Designing a minibinder against a nucleotidyl transferase domain protein

The target is a polymerase nucleotidyl transferase domain-containing protein from Planctomycetota. Its site spans helices, strands and loops, and mixes hydrophobic side chains with charged ones.

Target sequence: MALVCRDAIRAKYPTARIVLYGSYARGQAGPESDLDLLVLLDEDVTPEKKRIIRDMLYDIGLAEDFVISVIIRSVEKWNSPISQAMLLYRIIQQEGIQVA

Starting binder, a helical design of 68 residues: HLTDAEKVRLYFRQPDAIERARDSEPPSTLIAALLRINAAAAQLPVDDGVTRLAARISDMVSDYEALQ

Folding the sequences together gives this model.
């Protein structure tokens, strides 16, 4: 499932990095677990880009009967001091799996 | 005024709780509250609930920064 999402996003954003986190990354996913993805773009993240990516992932989730939860950030903002203070940053640093 | 324990319980059970608190405080104060809740959640064992809360806090902080 994560590979399908990666390929769809990279069709429009070829350098995008996709990181799996949460229960799927921990190997603890159950039938109702969300697929949790962090998407890092090498460009500024605008509301339009967020909508494009969210629409792609919504369509994939509907077709595959998955709930996909996505966070979309630029690489620059993901590495900012305020982002690094977030618990989410630590969780992903510790358990995140980059989808090649 | 909520205790840290009450804040954590509220946000685990009600994902819109931060949004409801927004109407009673200025945006800079709400960012500070979100960071305090983030720090409190960081003391819990990581599971699906804590992960979801961490993601919502991160989104809300990002949304408030964009509005400033």
């Amino acid at each position: 499932m994560a590979l399908v999402c990666r390929d769809a996003i990279r069709a429009k954003y070829p350098t995008a990095r996709i990181v799996l986190y949460g229960s799927y990354a921990r190997g603890q996913a159950g039938p109702e677990s969300d697929l949790d993805l962090l998407v890092l773009l090498d460009e500024d993240v605008t509301p339009e880009k967020k909508r494009i990516i969210r629409d792609m992932l919504y369509d994939i989730g509907l077709a595959e009967d998955f709930v996909i939860s996505v966070i979309i950030r630029s690489v620059e903002k993901w590495n900012s001091p305020i982002s690094q203070a977030m618990l989410l940053y630590r969780i992903i640093q510790q358990e995140g799996i980059q989808v090649a | 005024h909520l205790t840290d324990a009450e804040k954590v319980r509220l946000y685990f059970r009600q994902p819109d709780a931060i949004e409801r608190a927004r109407d009673s405080e200025p945006p800079s104060t709400l960012i500070a509250a979100l960071l305090r809740i983030n720090a409190a959640a960081a003391q819990l064992p990581v599971d699906d609930g804590v992960t979801r809360l961490a993601a919502r806090i991160s989104d809300m902080v990002s949304d408030y920064e964009a509005l400033q």

All structures and binding outcomes here come from computation, and none has been measured. Substitutions are always in the binder, and each trial is built on and compared with the running best, initially the starting design.

1. Q: In helix 3, Asp48 forms a salt bridge with target Arg26, and Glu65 rests against target Ile82. What do p.Asp48Thr and p.Glu65Met do? A: The calculation has no clear preference, so the running best stays. Thr48 only grazes target Ser23 and Arg26, Met65 makes no lasting contact, and binder Asn38 loses its hydrogen bond to target Ala85. These losses do not explain the tie.

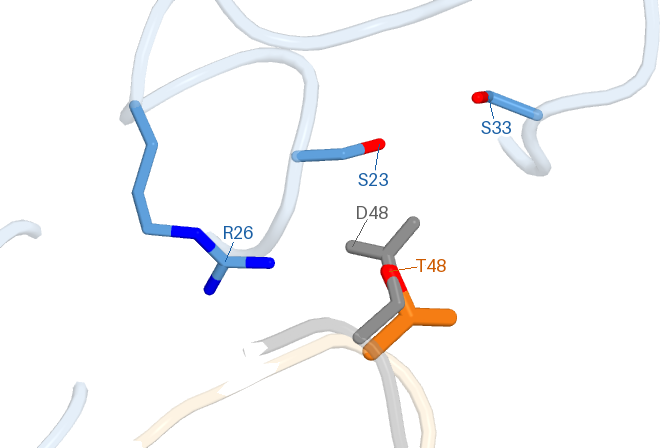
The p.Asp48Thr substitution near target Ser23, Arg26 and Ser33, with the old side chain gray, the new one orange and target residues blue. Dashes in these pictures mark polar contacts in a single prediction; some don't hold up in repeat predictions, and the text doesn't count them.

2. Q: Leu35 in helix 2 touches target Met86, while Glu65 touches target Ile82. How do p.Leu35Pro and p.Glu65Ile fare? A: The pair is disfavored by the calculation. The binder can no longer be placed reliably. Proline may disrupt helix 2, though its effect is not isolated.

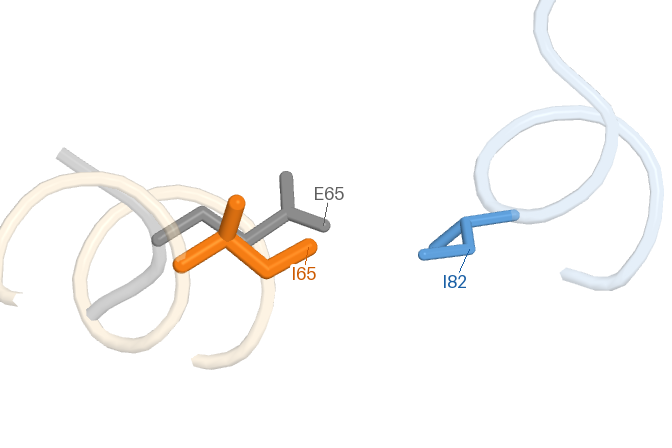
The p.Glu65Ile substitution beside target Ile82.

3. Q: Ser58 in helix 3 hydrogen-bonds to target Arg73 and touches Leu88, and binder Glu65 still meets target Ile82. What follows from p.Ser58Ala and p.Glu65Gln? A: Favored by the calculation, this becomes the running best. Ala58 keeps target Leu88 but gives up the side-chain hydrogen bond, and Gln65 keeps target Ile82. Alanine may suit the helix and its hydrophobic neighbor, but either substitution could be responsible.

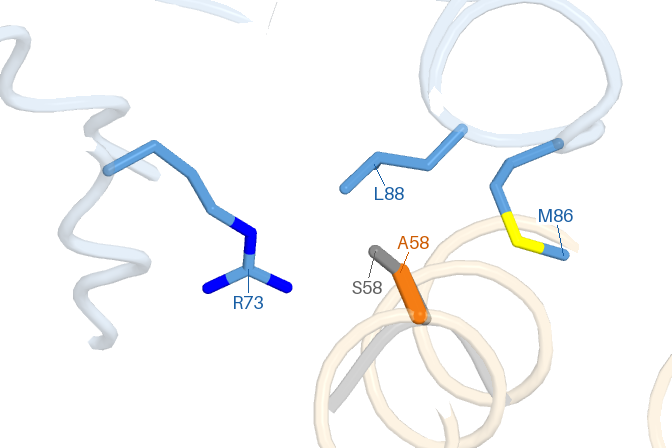
The p.Ser58Ala substitution among target Arg73, Met86 and Leu88.

4. Q: Tyr64 in helix 3 has no stable contact with the target. What happens when p.Tyr64Phe removes its hydroxyl? A: The calculation favors the change, which is carried forward. Phe64 has no stable contact either, so the interface offers no explanation.

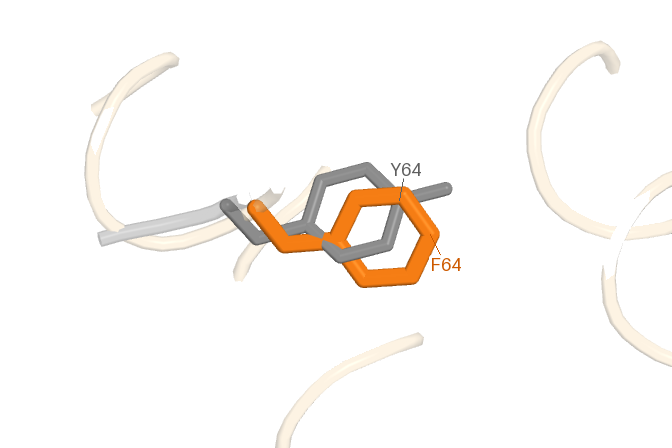
The p.Tyr64Phe substitution, with no target residue near enough to draw.

5. Q: In helix 3, Asp59 pairs with target Arg73, and Ser62 hydrogen-bonds to target Lys77. What about p.Asp59Glu with p.Ser62Asp? A: Together they are favored by the calculation and join the running best. Glu59 forms salt bridges with target Arg54 and Arg73 and lies against Ile71. Binder Asp62 bridges target Lys50, Arg73 and Lys77, while binder Gln65 gains a hydrogen bond to that Lys77. Longer reach and added negative charge probably suit this basic cluster.

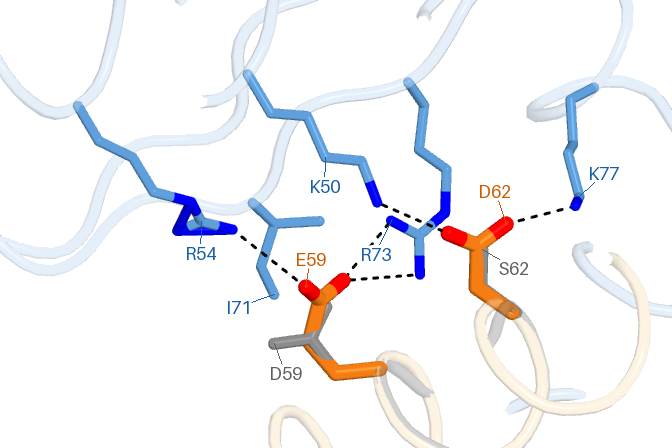
The p.Asp59Glu and p.Ser62Asp substitutions with target Lys50, Arg54, Ile71, Arg73 and Lys77.

6. Q: Neither Arg36 nor Gln43, both in helix 2, steadily engages the target. What comes of p.Arg36Val and p.Gln43Glu? A: The calculation disfavors them. Both positions remain unengaged. Binder Arg52 gains a salt bridge with target Asp34, but binder Leu35 leaves target Met86. Valine's low helix preference may unsettle helix 2.

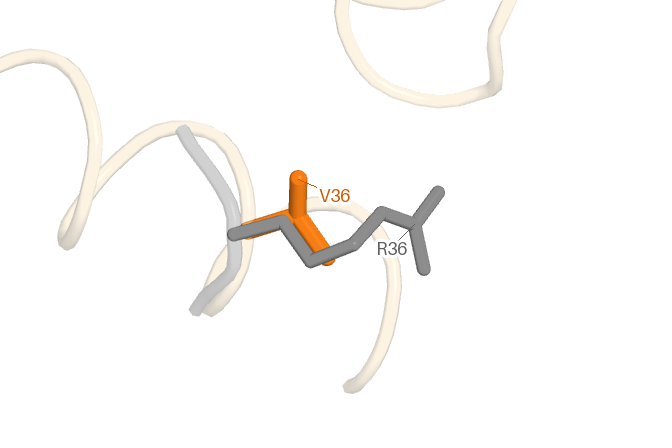
The p.Arg36Val substitution, with no target residue in drawing range.

7. Q: Loop residue Asp47 brushes target Arg26, and Ala66 in helix 3 has no regular partner. How do p.Asp47Asn and p.Ala66Asp compare? A: This variant is disfavored by the calculation. Asn47 still brushes target Arg26. Asp66 gains a salt bridge with target Lys77, which loses its hydrogen bond to binder Gln65. The new bridge may merely displace a useful contact, or the lost charge at 47 may matter.

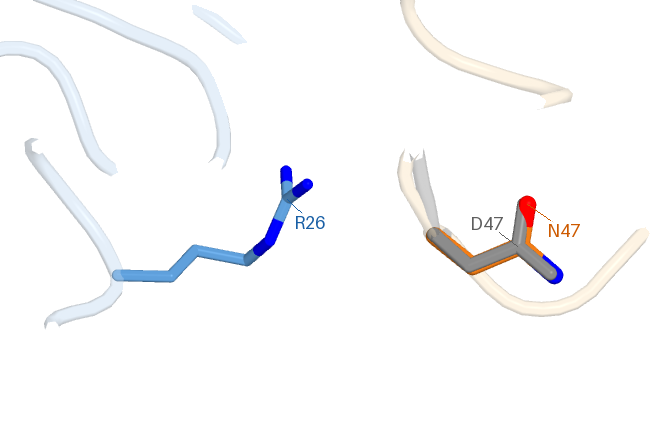
The p.Asp47Asn substitution near target Arg26.

8. Q: Ala58 touches target Leu88 and here makes a backbone hydrogen bond with target Arg73. Val61, a helical turn along, sits against target Ile82 and Met86. What do p.Ala58Val and p.Val61Ile bring? A: They are disfavored by the calculation. Val58 touches target Met86 and Leu88, but Ile61 loses target Ile82, and binder Glu59 and Asp62 lose their bridges to target Arg73. The extra bulk may shift helix 3.

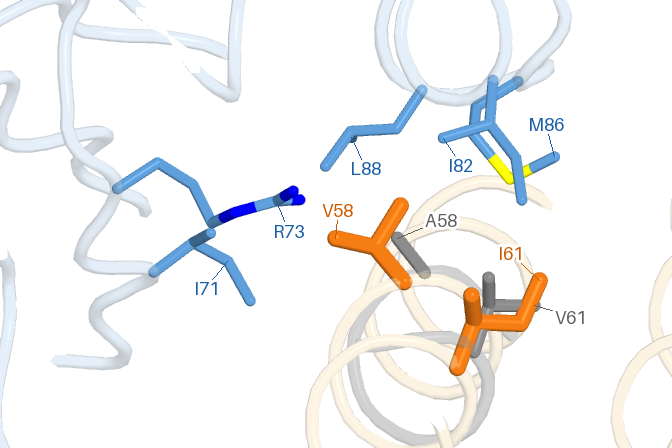
The p.Ala58Val and p.Val61Ile substitutions with target Ile71, Arg73, Ile82, Met86 and Leu88.

9. Q: Arg20 in helix 1 makes no sustained target contact. What does reversing its charge with p.Arg20Glu do? A: The calculation disfavors the reversal. Glu20 makes no sustained contact either, leaving the cause unclear.

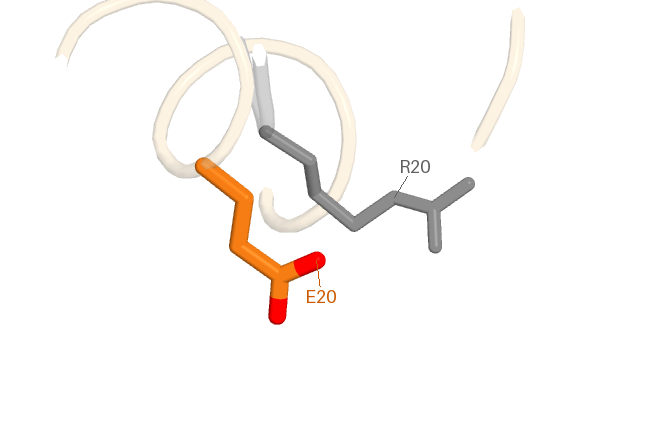
The p.Arg20Glu substitution, with no target residue close enough to show.

10. Q: Asn38 in helix 2 hydrogen-bonds to the backbone of target Ala85 and Leu87, and Ala54 in helix 3 nestles against target Leu87 and Leu88. What results from p.Asn38Trp and p.Ala54Val? A: The pair is strongly disfavored by the calculation. No dependable bound arrangement emerges. Lost hydrogen bonds and crowding are both plausible causes, and this trial cannot separate them.

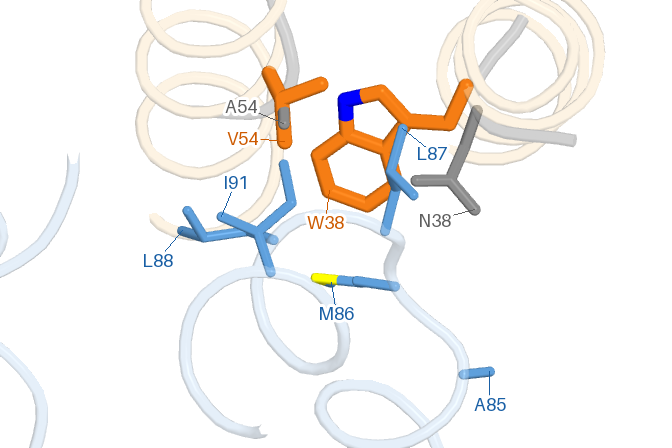
The p.Asn38Trp and p.Ala54Val substitutions with target Ala85, Met86, Leu87, Leu88 and Ile91.

11. Q: Ala41 in helix 2 just reaches target Leu87. How does p.Ala41Leu fare? A: Leucine is disfavored by the calculation. Both Leu41 and binder Ala42 now press against target Leu87, so the added packing does not account for the result. More contact need not improve predicted binding.

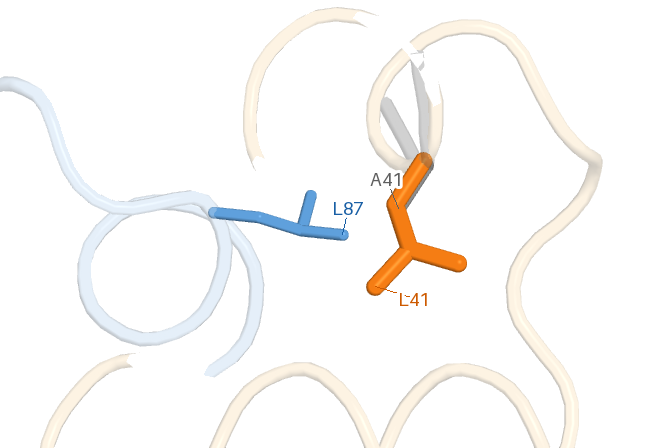
The p.Ala41Leu substitution beside target Leu87.

12. Q: Ile18 in helix 1 has no steady target partner, whereas Glu59 engages target Arg54, Arg73 and Ile71. What happens with p.Ile18Val and p.Glu59Asp? A: The calculation disfavors this combination. Val18 stays unengaged, and Asp59 retains only the bridge to target Arg73. Aspartate seems too short to span both arginines, although Val18 could also contribute.

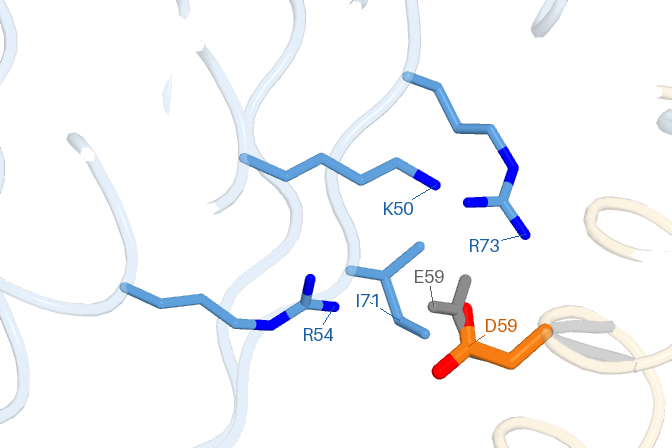
The p.Glu59Asp substitution with target Lys50, Arg54, Ile71 and Arg73.

13. Q: With Glu59 bridging those arginines and Val61 against target Ile82 and Met86, what do p.Glu59Tyr and p.Val61Lys do? A: They are heavily disfavored by the calculation. Tyr59 only skims its former partners, while Lys61 keeps both hydrophobic neighbors. Binder Asp62 loses its bridge to target Lys50, and binder Gln65 its bond to target Lys77. Removing an acid and adding a base probably works against this positively charged region.

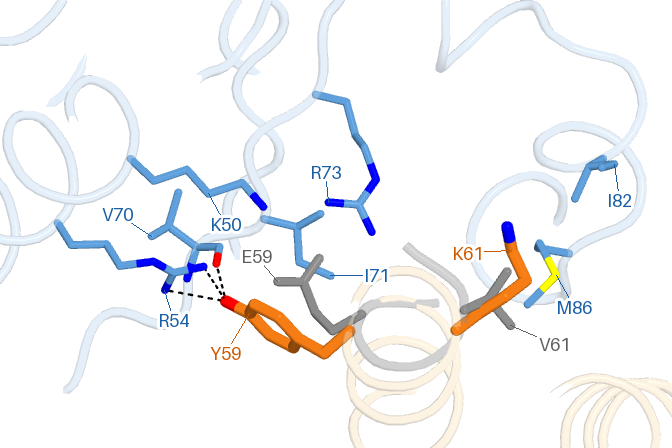
The p.Glu59Tyr and p.Val61Lys substitutions with target residues including Arg54, Ile71, Arg73, Ile82 and Met86.

14. Q: Leu35 in helix 2 and Ile57 in helix 3 both lean on target Met86. What about p.Leu35Val and p.Ile57Leu? A: The result is disfavored by the calculation. Val35 loses steady contact, and Leu57 scarcely reaches the methionine. Length and shape appear to matter here as well as hydrophobicity.

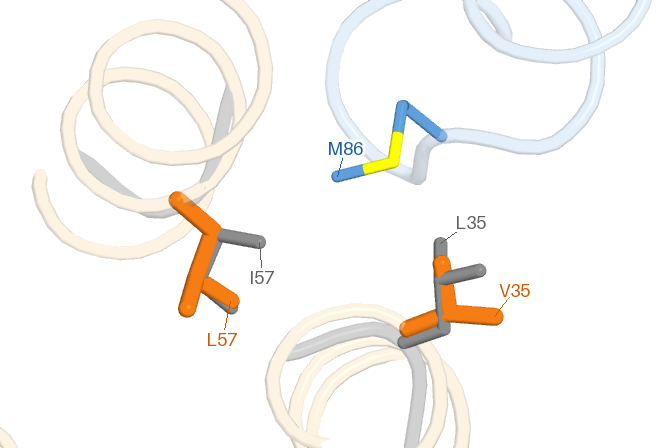
The p.Ile57Leu and p.Leu35Val substitutions around target Met86.

15. Q: Pro15 and Arg20 in helix 1 both lack lasting target contacts. What follows from p.Pro15Leu with p.Arg20Glu? A: Strongly favored by the calculation, this becomes the running best. Neither new residue steadily meets the target. Since p.Arg20Glu alone is disfavored on the same background in trial 9, Leu15 makes the difference, at least alongside Glu20. Replacing proline may stabilize helix 1.

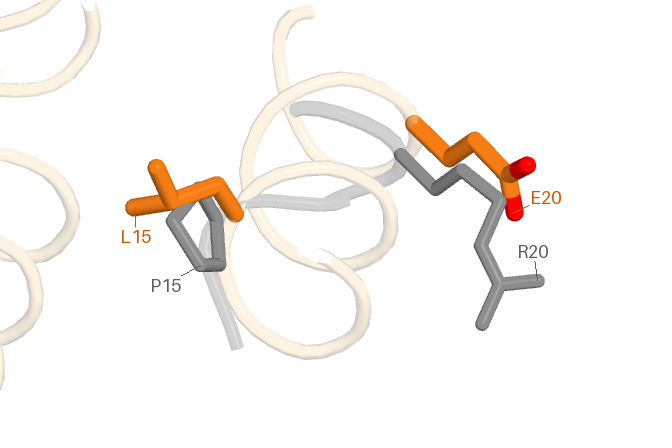
The p.Pro15Leu and p.Arg20Glu substitutions, with no target residue near enough to draw.

16. Q: In helix 3, Val50 lightly touches target Leu87 and Ile91, and Ala55 grazes target Tyr21, Ile71 and Leu88. How do p.Val50Ala and p.Ala55Val fare? A: They are neither favored nor disfavored by the calculation, and are not kept. Ala50 retains the light contacts, and Val55 settles against target Tyr21 and Ile71. The effects may be small or may cancel.

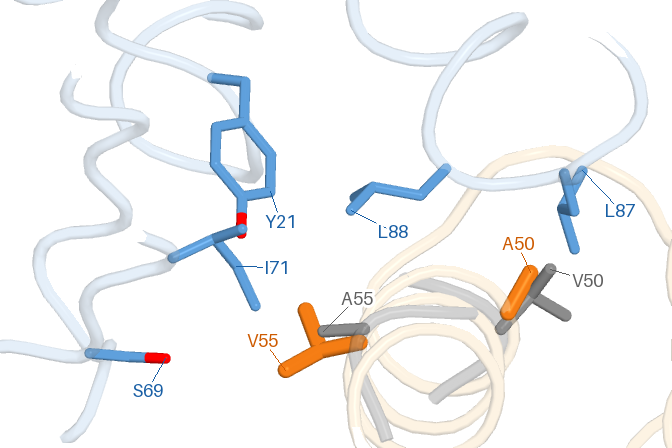
The p.Ala55Val and p.Val50Ala substitutions with target Tyr21, Ser69, Ile71, Leu87 and Leu88.

The overall best is the design from trial 15, which the calculation strongly favors over the start. It carries p.Pro15Leu, p.Arg20Glu, p.Ser58Ala, p.Asp59Glu, p.Ser62Asp, p.Tyr64Phe and p.Glu65Gln.

Final sequence: HLTDAEKVRLYFRQLDAIEEARDSEPPSTLIAALLRINAAAAQLPVDDGVTRLAARIAEMVDDFQALQ

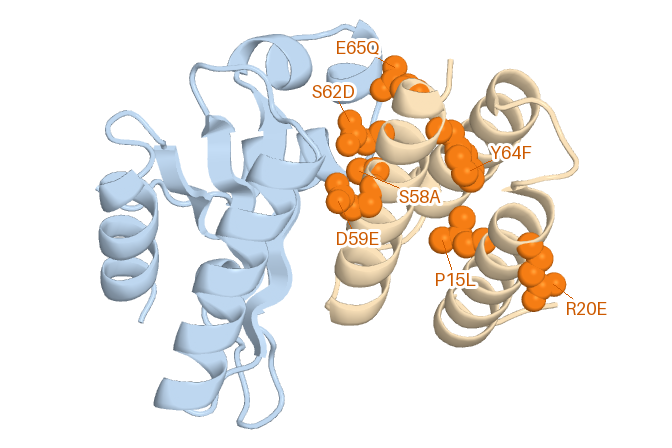
The final complex, with the target pale blue, the binder pale orange and side chains that differ from the start as orange spheres.

The predictions favor acids facing the target's Lys50, Arg54, Arg73 and Lys77: a long glutamate at binder position 59 and an aspartate at 62, supported by glutamine at 65. Against target Ile82, Met86, Leu87 and Leu88, they favor closely fitted hydrophobic side chains, namely binder Leu35, Ile57 and Val61 with small alanines at 54 and 58, while binder Asn38 bonds to the target backbone.

The modelled interface also uses binder Val46 against target Ile91, binder Asp48 and Thr51 at target Arg26, and binder Arg52 at target Asp34 and Asp36. Of these only Asp48 is varied, in a pair that changes little.

Away from the interface, the predictions favor Phe64, and Leu15 alongside Glu20. Though mostly based on paired substitutions, they argue against helical prolines, extra bulk at binder positions 38, 41, 54, 58 and 61, shortening or removing the acid at 59, and positive charge at 61.